Scientist: The target is a thioredoxin domain-containing protein from Agaricomycetidae fungi, possibly just one domain of it. The binder is a nanobody facing a site made of helices and loops.

Target sequence: MPIRTLEKPNLSELVGVPEKYIIFYSSVVDGELWCPHCRNVENRVRDTFSGADAPALLVVYVGDRPSWKTPEAAYRKAPWSVTGVPTLIKLDSEGKEVARVTAEKILEEVDELIR

Starting nanobody: QVQLVESGGGLVQPGGSLRLSCAASGSSISDLDMGWYRQAPGKQRELVAHIDYDGSTNYADSVKGRFTISRDNAKNTVYLQMNSLKPEDTAVYYCNEADYVTDGGNIVYTPPYYSWGQGTQVTVSS

Folding the sequences together gives this model.
Amino acid sequence: MPIRTLEKPNLSELVGVPEKYIIFYSSVVDGELWCPHCRNVENRVRDTFSGADAPALLVVYVGDRPSWKTPEAAYRKAPWSVTGVPTLIKLDSEGKEVARVTAEKILEEVDELIR
Amino acid sequence: QVQLVESGGGLVQPGGSLRLSCAASGSSISDLDMGWYRQAPGKQRELVAHIDYDGSTNYADSVKGRFTISRDNAKNTVYLQMNSLKPEDTAVYYCNEADYVTDGGNIVYTPPYYSWGQGTQVTVSS
């Protein structure tokens, strides 16, 4: 399945998405994800979700550092309630969250999560 | 992964000084907001000093004017200079990421992602 990306923060674009895996990353600033936690997992996540039998992944960028570091950041609000990046969320067939994994724990847990 | 190692604690008399070091390895902390925390027996861990990636600082009221947080990004290290120490400063001191947001003018701290290190014991006793 292709990896789809959403570049600009917009809650409405996450309603009813077909992907059952969503990862929230910091946005790209000066050529790289501004958050080092995101950079640390990016290649592993890409490799995991690029396989021919991999489930669909939606990559969501949360904004630059100033816009993320406020309570008004879009994805900090319900229903996603993201408290930090990266955050990988697994949805059930009805679009309800059933698990989330944050930061470098993604490196350890992503294989089990997608099983 | 980033590993954080605290050092510099010890036994000191009231009014004394200590300088704590937090050495990070495995990844750079230069892009991170960092903090020093402490936990006394039977109490919750609390943030006592915070330094943003750009060098801006903030302190808990109980340590303001006595403690100074600093960073040396070239050494991947955060420091806490503790002066005029009091018995109530007795605790295990930890460093970690200090990610936070503001809500209605109040600072709301989010838990750090990195695993806690062992910390370094500071004991202020006569």

Colleague: All structures and outcomes here are computed, with no experimental backing. Numbering runs sequentially along each chain, without an antibody scheme. The target's site includes basic Arg39, Arg65, Lys69 and Arg76, alongside Pro36, His37 and Pro71.

Scientist: Does replacing the nanobody's CDR3 residue Val101 with Leu leave binding intact?

Colleague: Yes, predicted binding is essentially untouched. Both side chains rest against the target's Lys69, Thr70, Pro71 and Arg76. The starting design remains our reference, the best so far.

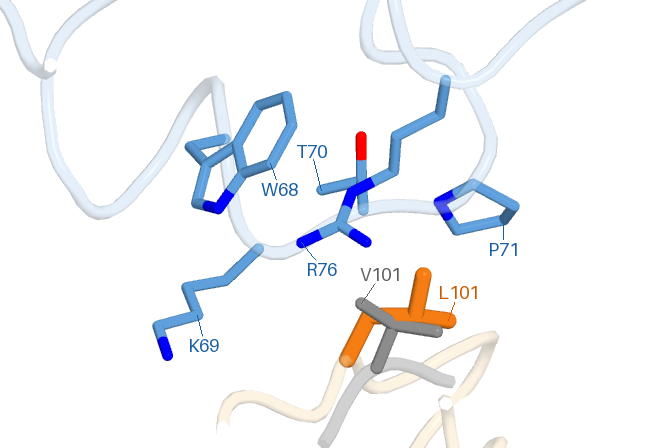
Val101 to Leu near target Lys69, Pro71 and Arg76, with the old side chain gray, the new one orange and target residues blue. These views use one predicted model apiece and draw its polar contacts as dashes; the discussion ignores those that don't recur across predictions.

Scientist: If the reference acquires Asp99 to Tyr in CDR3, which way does binding move?

Colleague: Downward, the predictions say. Asp99 forms a salt bridge with target Lys69, whereas tyrosine only grazes target His37. Binder Asp52 picks up Lys69, apparently without making up the loss.

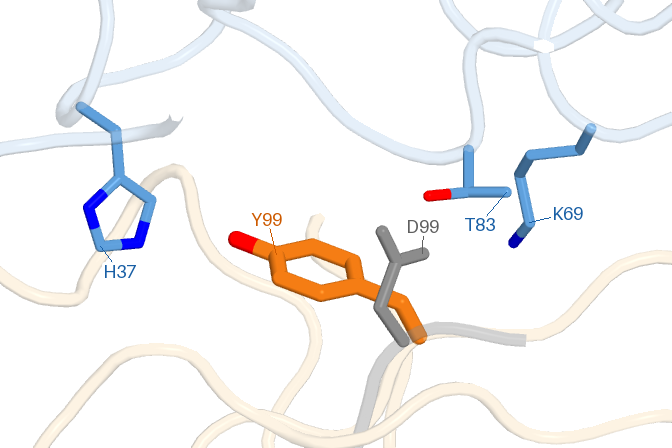
Asp99 to Tyr, with target His37, Lys69 and Thr83.

Scientist: Where does the CDR3 mutant Glu97 to Phe land relative to the reference?

Colleague: Far below it in predicted binding. Glu97 lies against target His37 and hydrogen-bonds to it. Phenylalanine cannot supply that bond, which may be why the mutant has no reliable placement.

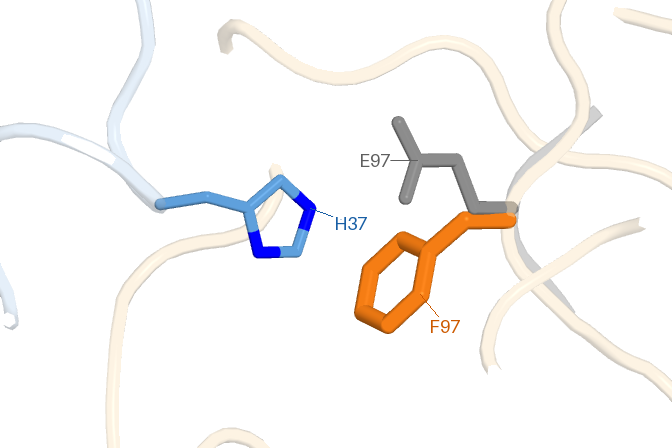
Glu97 to Phe, overlaid on the earlier design's pose beside target His37.

Scientist: Is binding preserved, improved or reduced after Asp99 to Lys plus Asp103 to Arg in CDR3?

Colleague: Greatly reduced, as modelled. Asp99 pairs with target Lys69 and Asp103 touches target Pro71, but the mutant's position is uncertain. Repulsion from this basic surface is plausible, though neither replacement can be blamed alone.

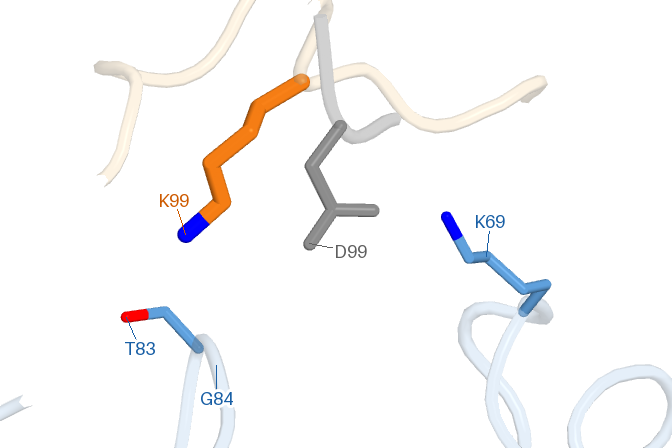
Asp99 to Lys, overlaid on the earlier design's pose with target Lys69, Thr83 and Gly84.

Scientist: Would you expect Glu97 to Ile to help engage the target?

Colleague: No, I expect it to hinder engagement severely. Again no dependable arrangement emerges. Both aromatic and aliphatic replacements fare badly, suggesting that the polar contact with target His37 matters.

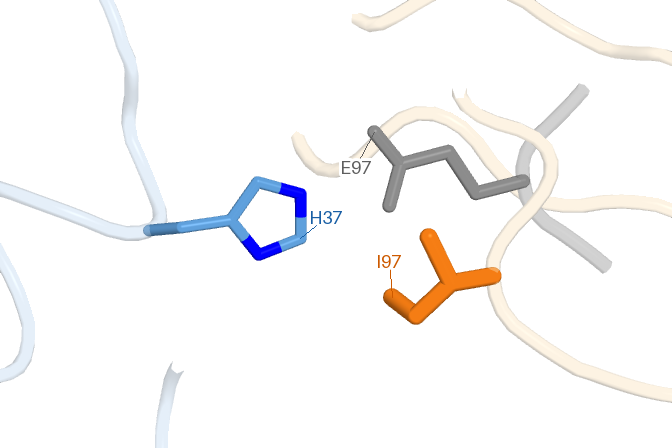
Glu97 to Ile, with target His37.

Scientist: Does Pro111 to Thr in CDR3 leave binding intact?

Colleague: Yes, and it improves predicted binding, so this mutant becomes the reference. Neither residue holds a consistent target contact here, leaving the gain unexplained. Removing proline's backbone constraint might let the loop settle differently.

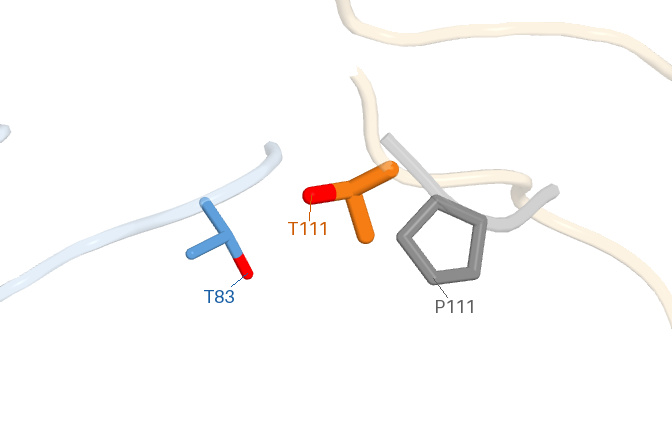
Pro111 to Thr, with target Thr83.

Scientist: Suppose CDR3 acquires Tyr100 to Glu and Tyr109 to Met. Which way does binding go?

Colleague: Sharply downward in the prediction. Position 100 only brushes target Lys69 either way. Tyr109 has no stable partner, while methionine skims target Arg76. Binder Thr111 even gains a hydrogen bond to the backbone of target Thr83, so the contacts don't explain the drop.

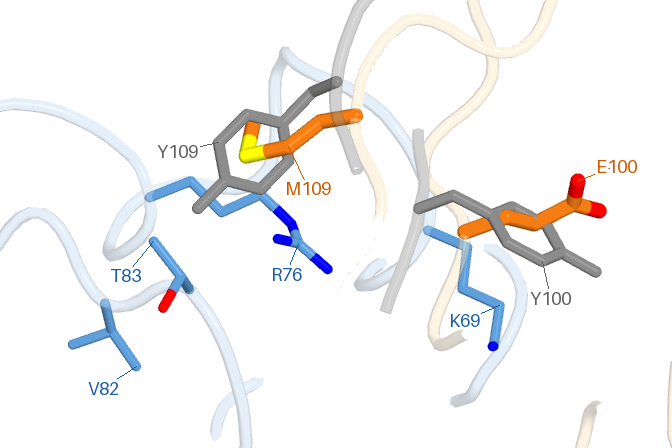
Tyr100 to Glu and Tyr109 to Met, with target Lys69, Arg76 and Thr83.

Scientist: Where does Tyr113 to Asp, also in CDR3, land?

Colleague: Below the reference, as computed. Tyrosine lies against the target's His37, Gly84 and Ala103 and hydrogen-bonds to its Val85 backbone. Aspartate keeps no lasting contact, probably because it lacks the ring's reach and surface.

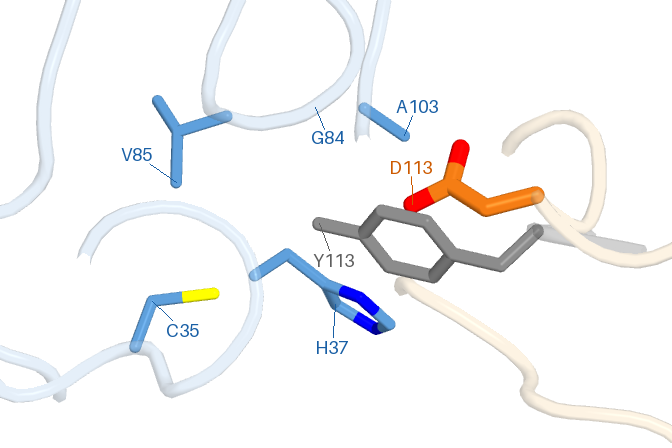
Tyr113 to Asp, with target His37, Gly84, Val85 and Ala103.

Scientist: Is binding preserved, improved or reduced following Tyr53 to Arg in CDR2?

Colleague: Predicted binding is improved, and Arg53 joins Thr111 in the reference. Like tyrosine, arginine leans on target Arg65, and it adds a hydrogen bond to the backbone of target Trp34. Arg65 also gains salt bridges with binder Asp33 and Asp54 and a hydrogen bond with binder Tyr100. That network plausibly outweighs the close positive charges and some lost packing by binder Leu32 and Val101.

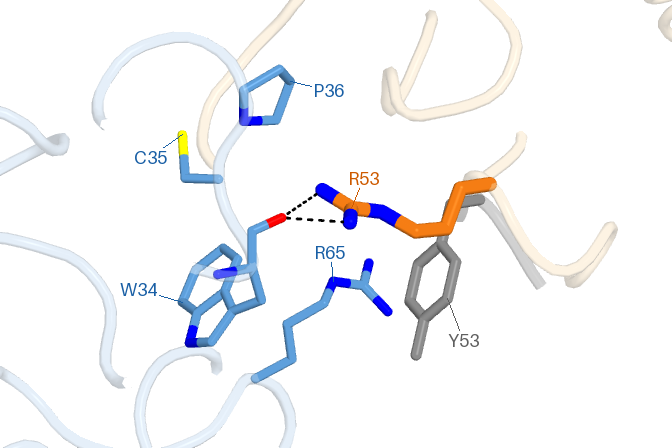
Tyr53 to Arg, with target Trp34, Pro36 and Arg65.

Scientist: Would you expect neighbouring Asp54 to Thr to help?

Colleague: No, I expect much weaker binding. The salt bridge to target Arg65 disappears, and threonine finds no steady partner. Binder Asp33 also loses Arg65, and Arg53 loses its bond to target Trp34, suggesting that these contacts depend on one another.

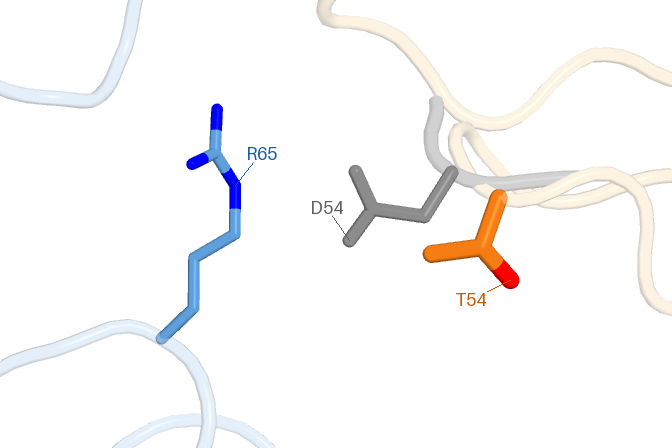
Asp54 to Thr, with target Arg65.

Scientist: Does Asp33 to Asn in CDR1 leave binding intact?

Colleague: No, it badly impairs predicted binding. Aspartate bridges the target's Arg65 and Lys69, while asparagine scarcely reaches Lys69. Binder Asp54 loses its Arg65 bridge too. Since asparagine is similar in size but neutral, charge is probably what counts.

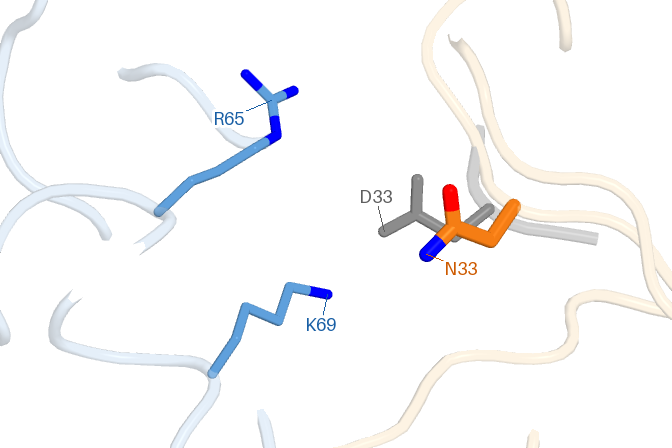
Asp33 to Asn, with target Arg65 and Lys69.

Scientist: If the reference takes Val101 to Phe, where does binding move?

Colleague: Steeply downward, by prediction. The ring keeps valine's contacts with target Thr70, Pro71 and Arg76 and adds Lys69. However, binder Asp99 loses its hydrogen bond to target Trp68 and its contacts with Thr83 and Gly84, so the bulk may displace the loop.

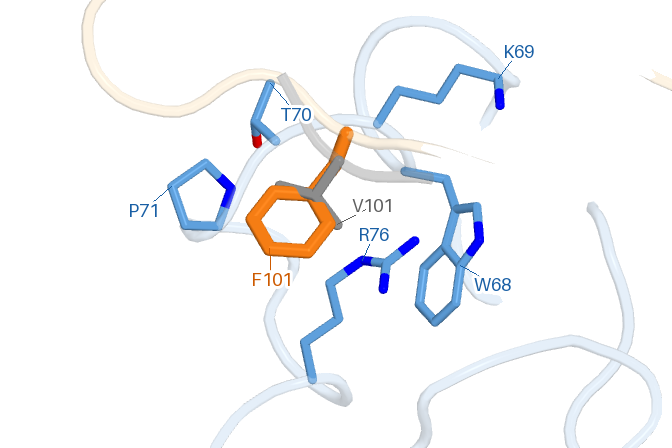
Val101 to Phe, with target Trp68, Lys69, Pro71 and Arg76.

Scientist: Where does Thr111 to Asp with Tyr113 to Asp land?

Colleague: Far below the reference in modelled binding. In this reference Thr111 touches target Thr83, a contact aspartate loses. Position 113 keeps target His37 but gives up Ala103 and the Val85 backbone bond. The effects can't be separated, but extra negative charge doesn't automatically suit a basic site.

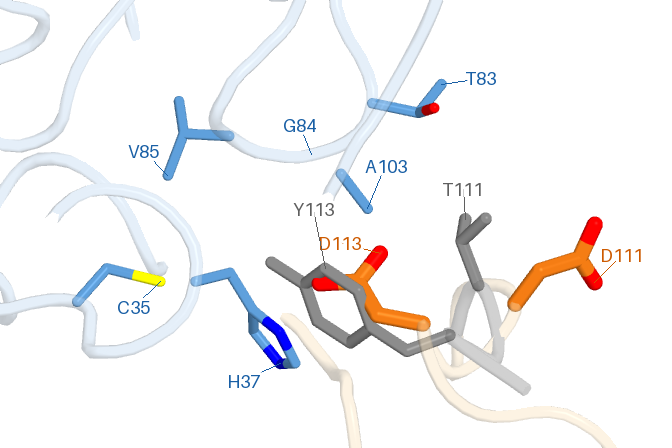
Thr111 to Asp and Tyr113 to Asp, with target His37, Thr83, Val85 and Ala103.

Scientist: Is binding preserved, improved or reduced with Asp31 to Met in CDR1 plus Val101 to Gln?

Colleague: Much reduced, according to the prediction. Asp31 sits against target Pro36 and pairs with Arg39, whereas methionine merely grazes Pro36. Glutamine keeps target Arg76 but loses Thr70 and Pro71. Either replacement, or both, could be responsible.

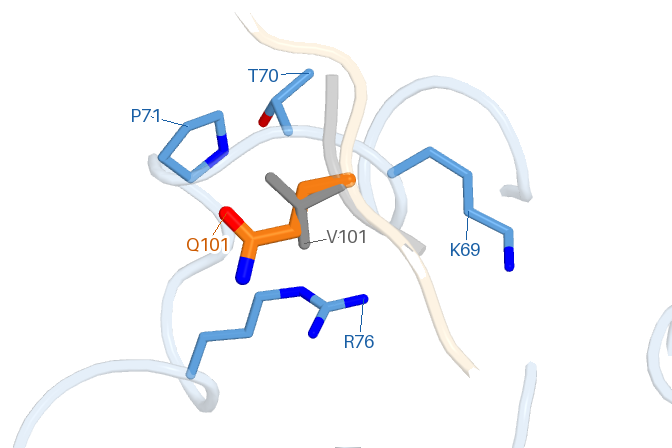
Val101 to Gln, with target Thr70, Pro71 and Arg76.

Scientist: Would you expect Leu32 to Lys in CDR1 to help?

Colleague: No, it is predicted to hinder binding greatly. Leucine only brushes target Pro36 and His37, yet the mutant cannot be placed reliably. Such light contacts explain little, so perhaps leucine supports the loop's shape, or lysine's charge is unwelcome.

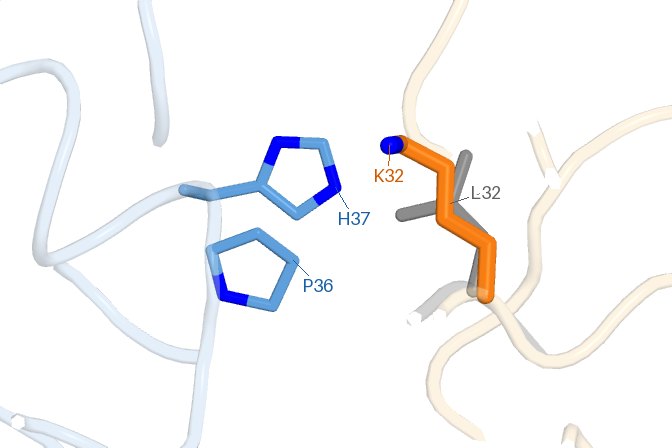
Leu32 to Lys, with target Pro36 and His37.

Scientist: Does Val101 to Ile leave binding intact?

Colleague: No, it impairs computed binding. Isoleucine keeps valine's partners and adds target Lys69, but binder Tyr100 loses its contacts with target Arg65 and Lys69, and binder Thr102 loses a hydrogen bond to the Lys69 backbone. Extra bulk seems to disturb the neighbours in this reference, although the starting design tolerates leucine.

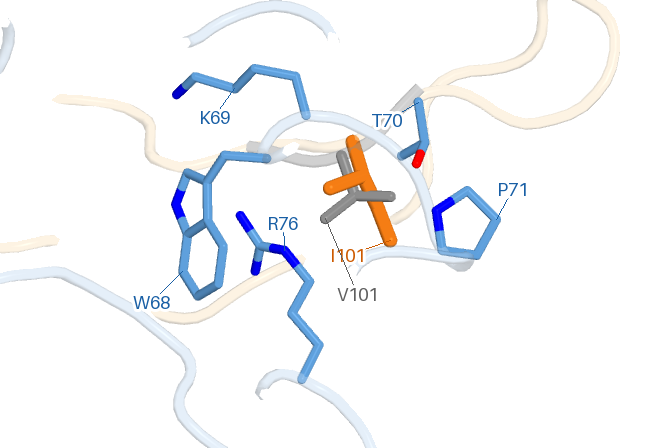
Val101 to Ile, with target Lys69, Thr70, Pro71 and Arg76.

Scientist: With Asp52 to Glu in CDR2, which direction would binding take?

Colleague: A large fall is predicted. Either residue makes only glancing contact with target Arg65. Yet binder Asp54 loses its bridge to Arg65, and binder Asp99 loses its bonds to target Trp68 and Arg76. The longer side chain may upset the surrounding network.

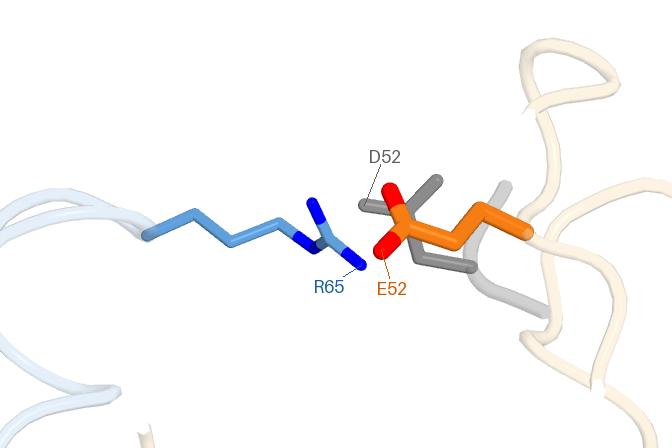
Asp52 to Glu, with target Arg65.

Scientist: Where does Thr102 to Lys with Thr110 to Tyr, both in CDR3, land?

Colleague: Above the reference in predicted binding, so both are kept. Lysine retains the backbone-to-backbone hydrogen bond with target Lys69 but loses threonine's additional bond to that backbone. Position 110 has no persistent target contact before or after. The contacts don't explain the gain, and neither replacement earns separate credit.

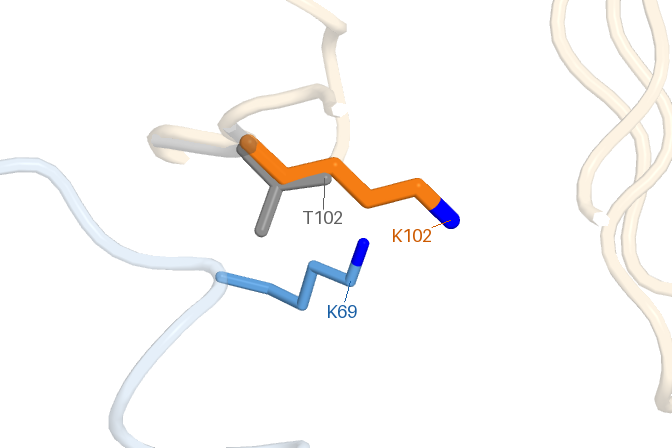
Thr102 to Lys, with target Lys69.

Scientist: Which design is best overall?

Colleague: The one carrying Tyr53 to Arg, Thr102 to Lys, Thr110 to Tyr and Pro111 to Thr. It is predicted to bind far better than the start, with a confidently modelled interface.

Its sequence is: QVQLVESGGGLVQPGGSLRLSCAASGSSISDLDMGWYRQAPGKQRELVAHIDRDGSTNYADSVKGRFTISRDNAKNTVYLQMNSLKPEDTAVYYCNEADYVKDGGNIVYYTPYYSWGQGTQVTVSS

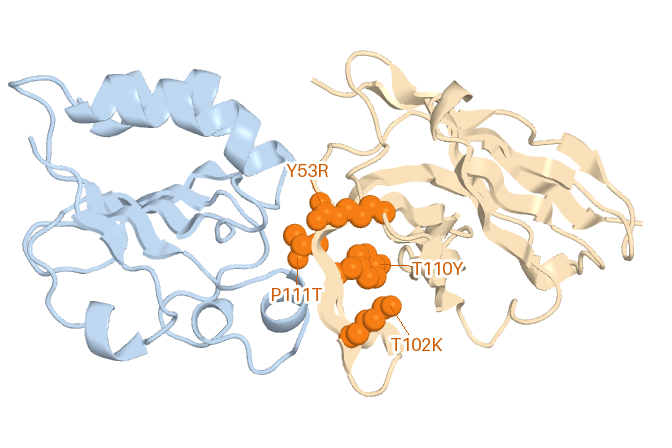
The final complex, with the target pale blue, the binder pale orange and side chains that differ from the start as orange spheres.

Scientist: What does this target want from a binder?

Colleague: The predictions favor precisely placed acids facing its basic residues: binder Asp33 against Arg65 and Lys69, Asp54 against Arg65, Asp99 against Lys69 and Arg76, and, less certainly, Asp31 against Arg39. They also favor binder Glu97 hydrogen-bonding to target His37, and Arg53 reaching the target's Trp34 backbone with acidic neighbours nearby.

For packing, they prefer the binder's compact Val101 beside target Pro71 and its aromatic Tyr113 reaching the target's Val85 backbone. Binder Thr111, and Lys102 together with Tyr110, are favored for reasons the contacts leave open.

They disfavor neutralizing or reversing the paired acids, shortening binder Tyr113 to aspartate, and enlarging Val101 once the network around target Arg65 has formed. Even positions that hardly meet the target need care, since the predictions prefer binder Leu32 to lysine and the short Asp52 to glutamate.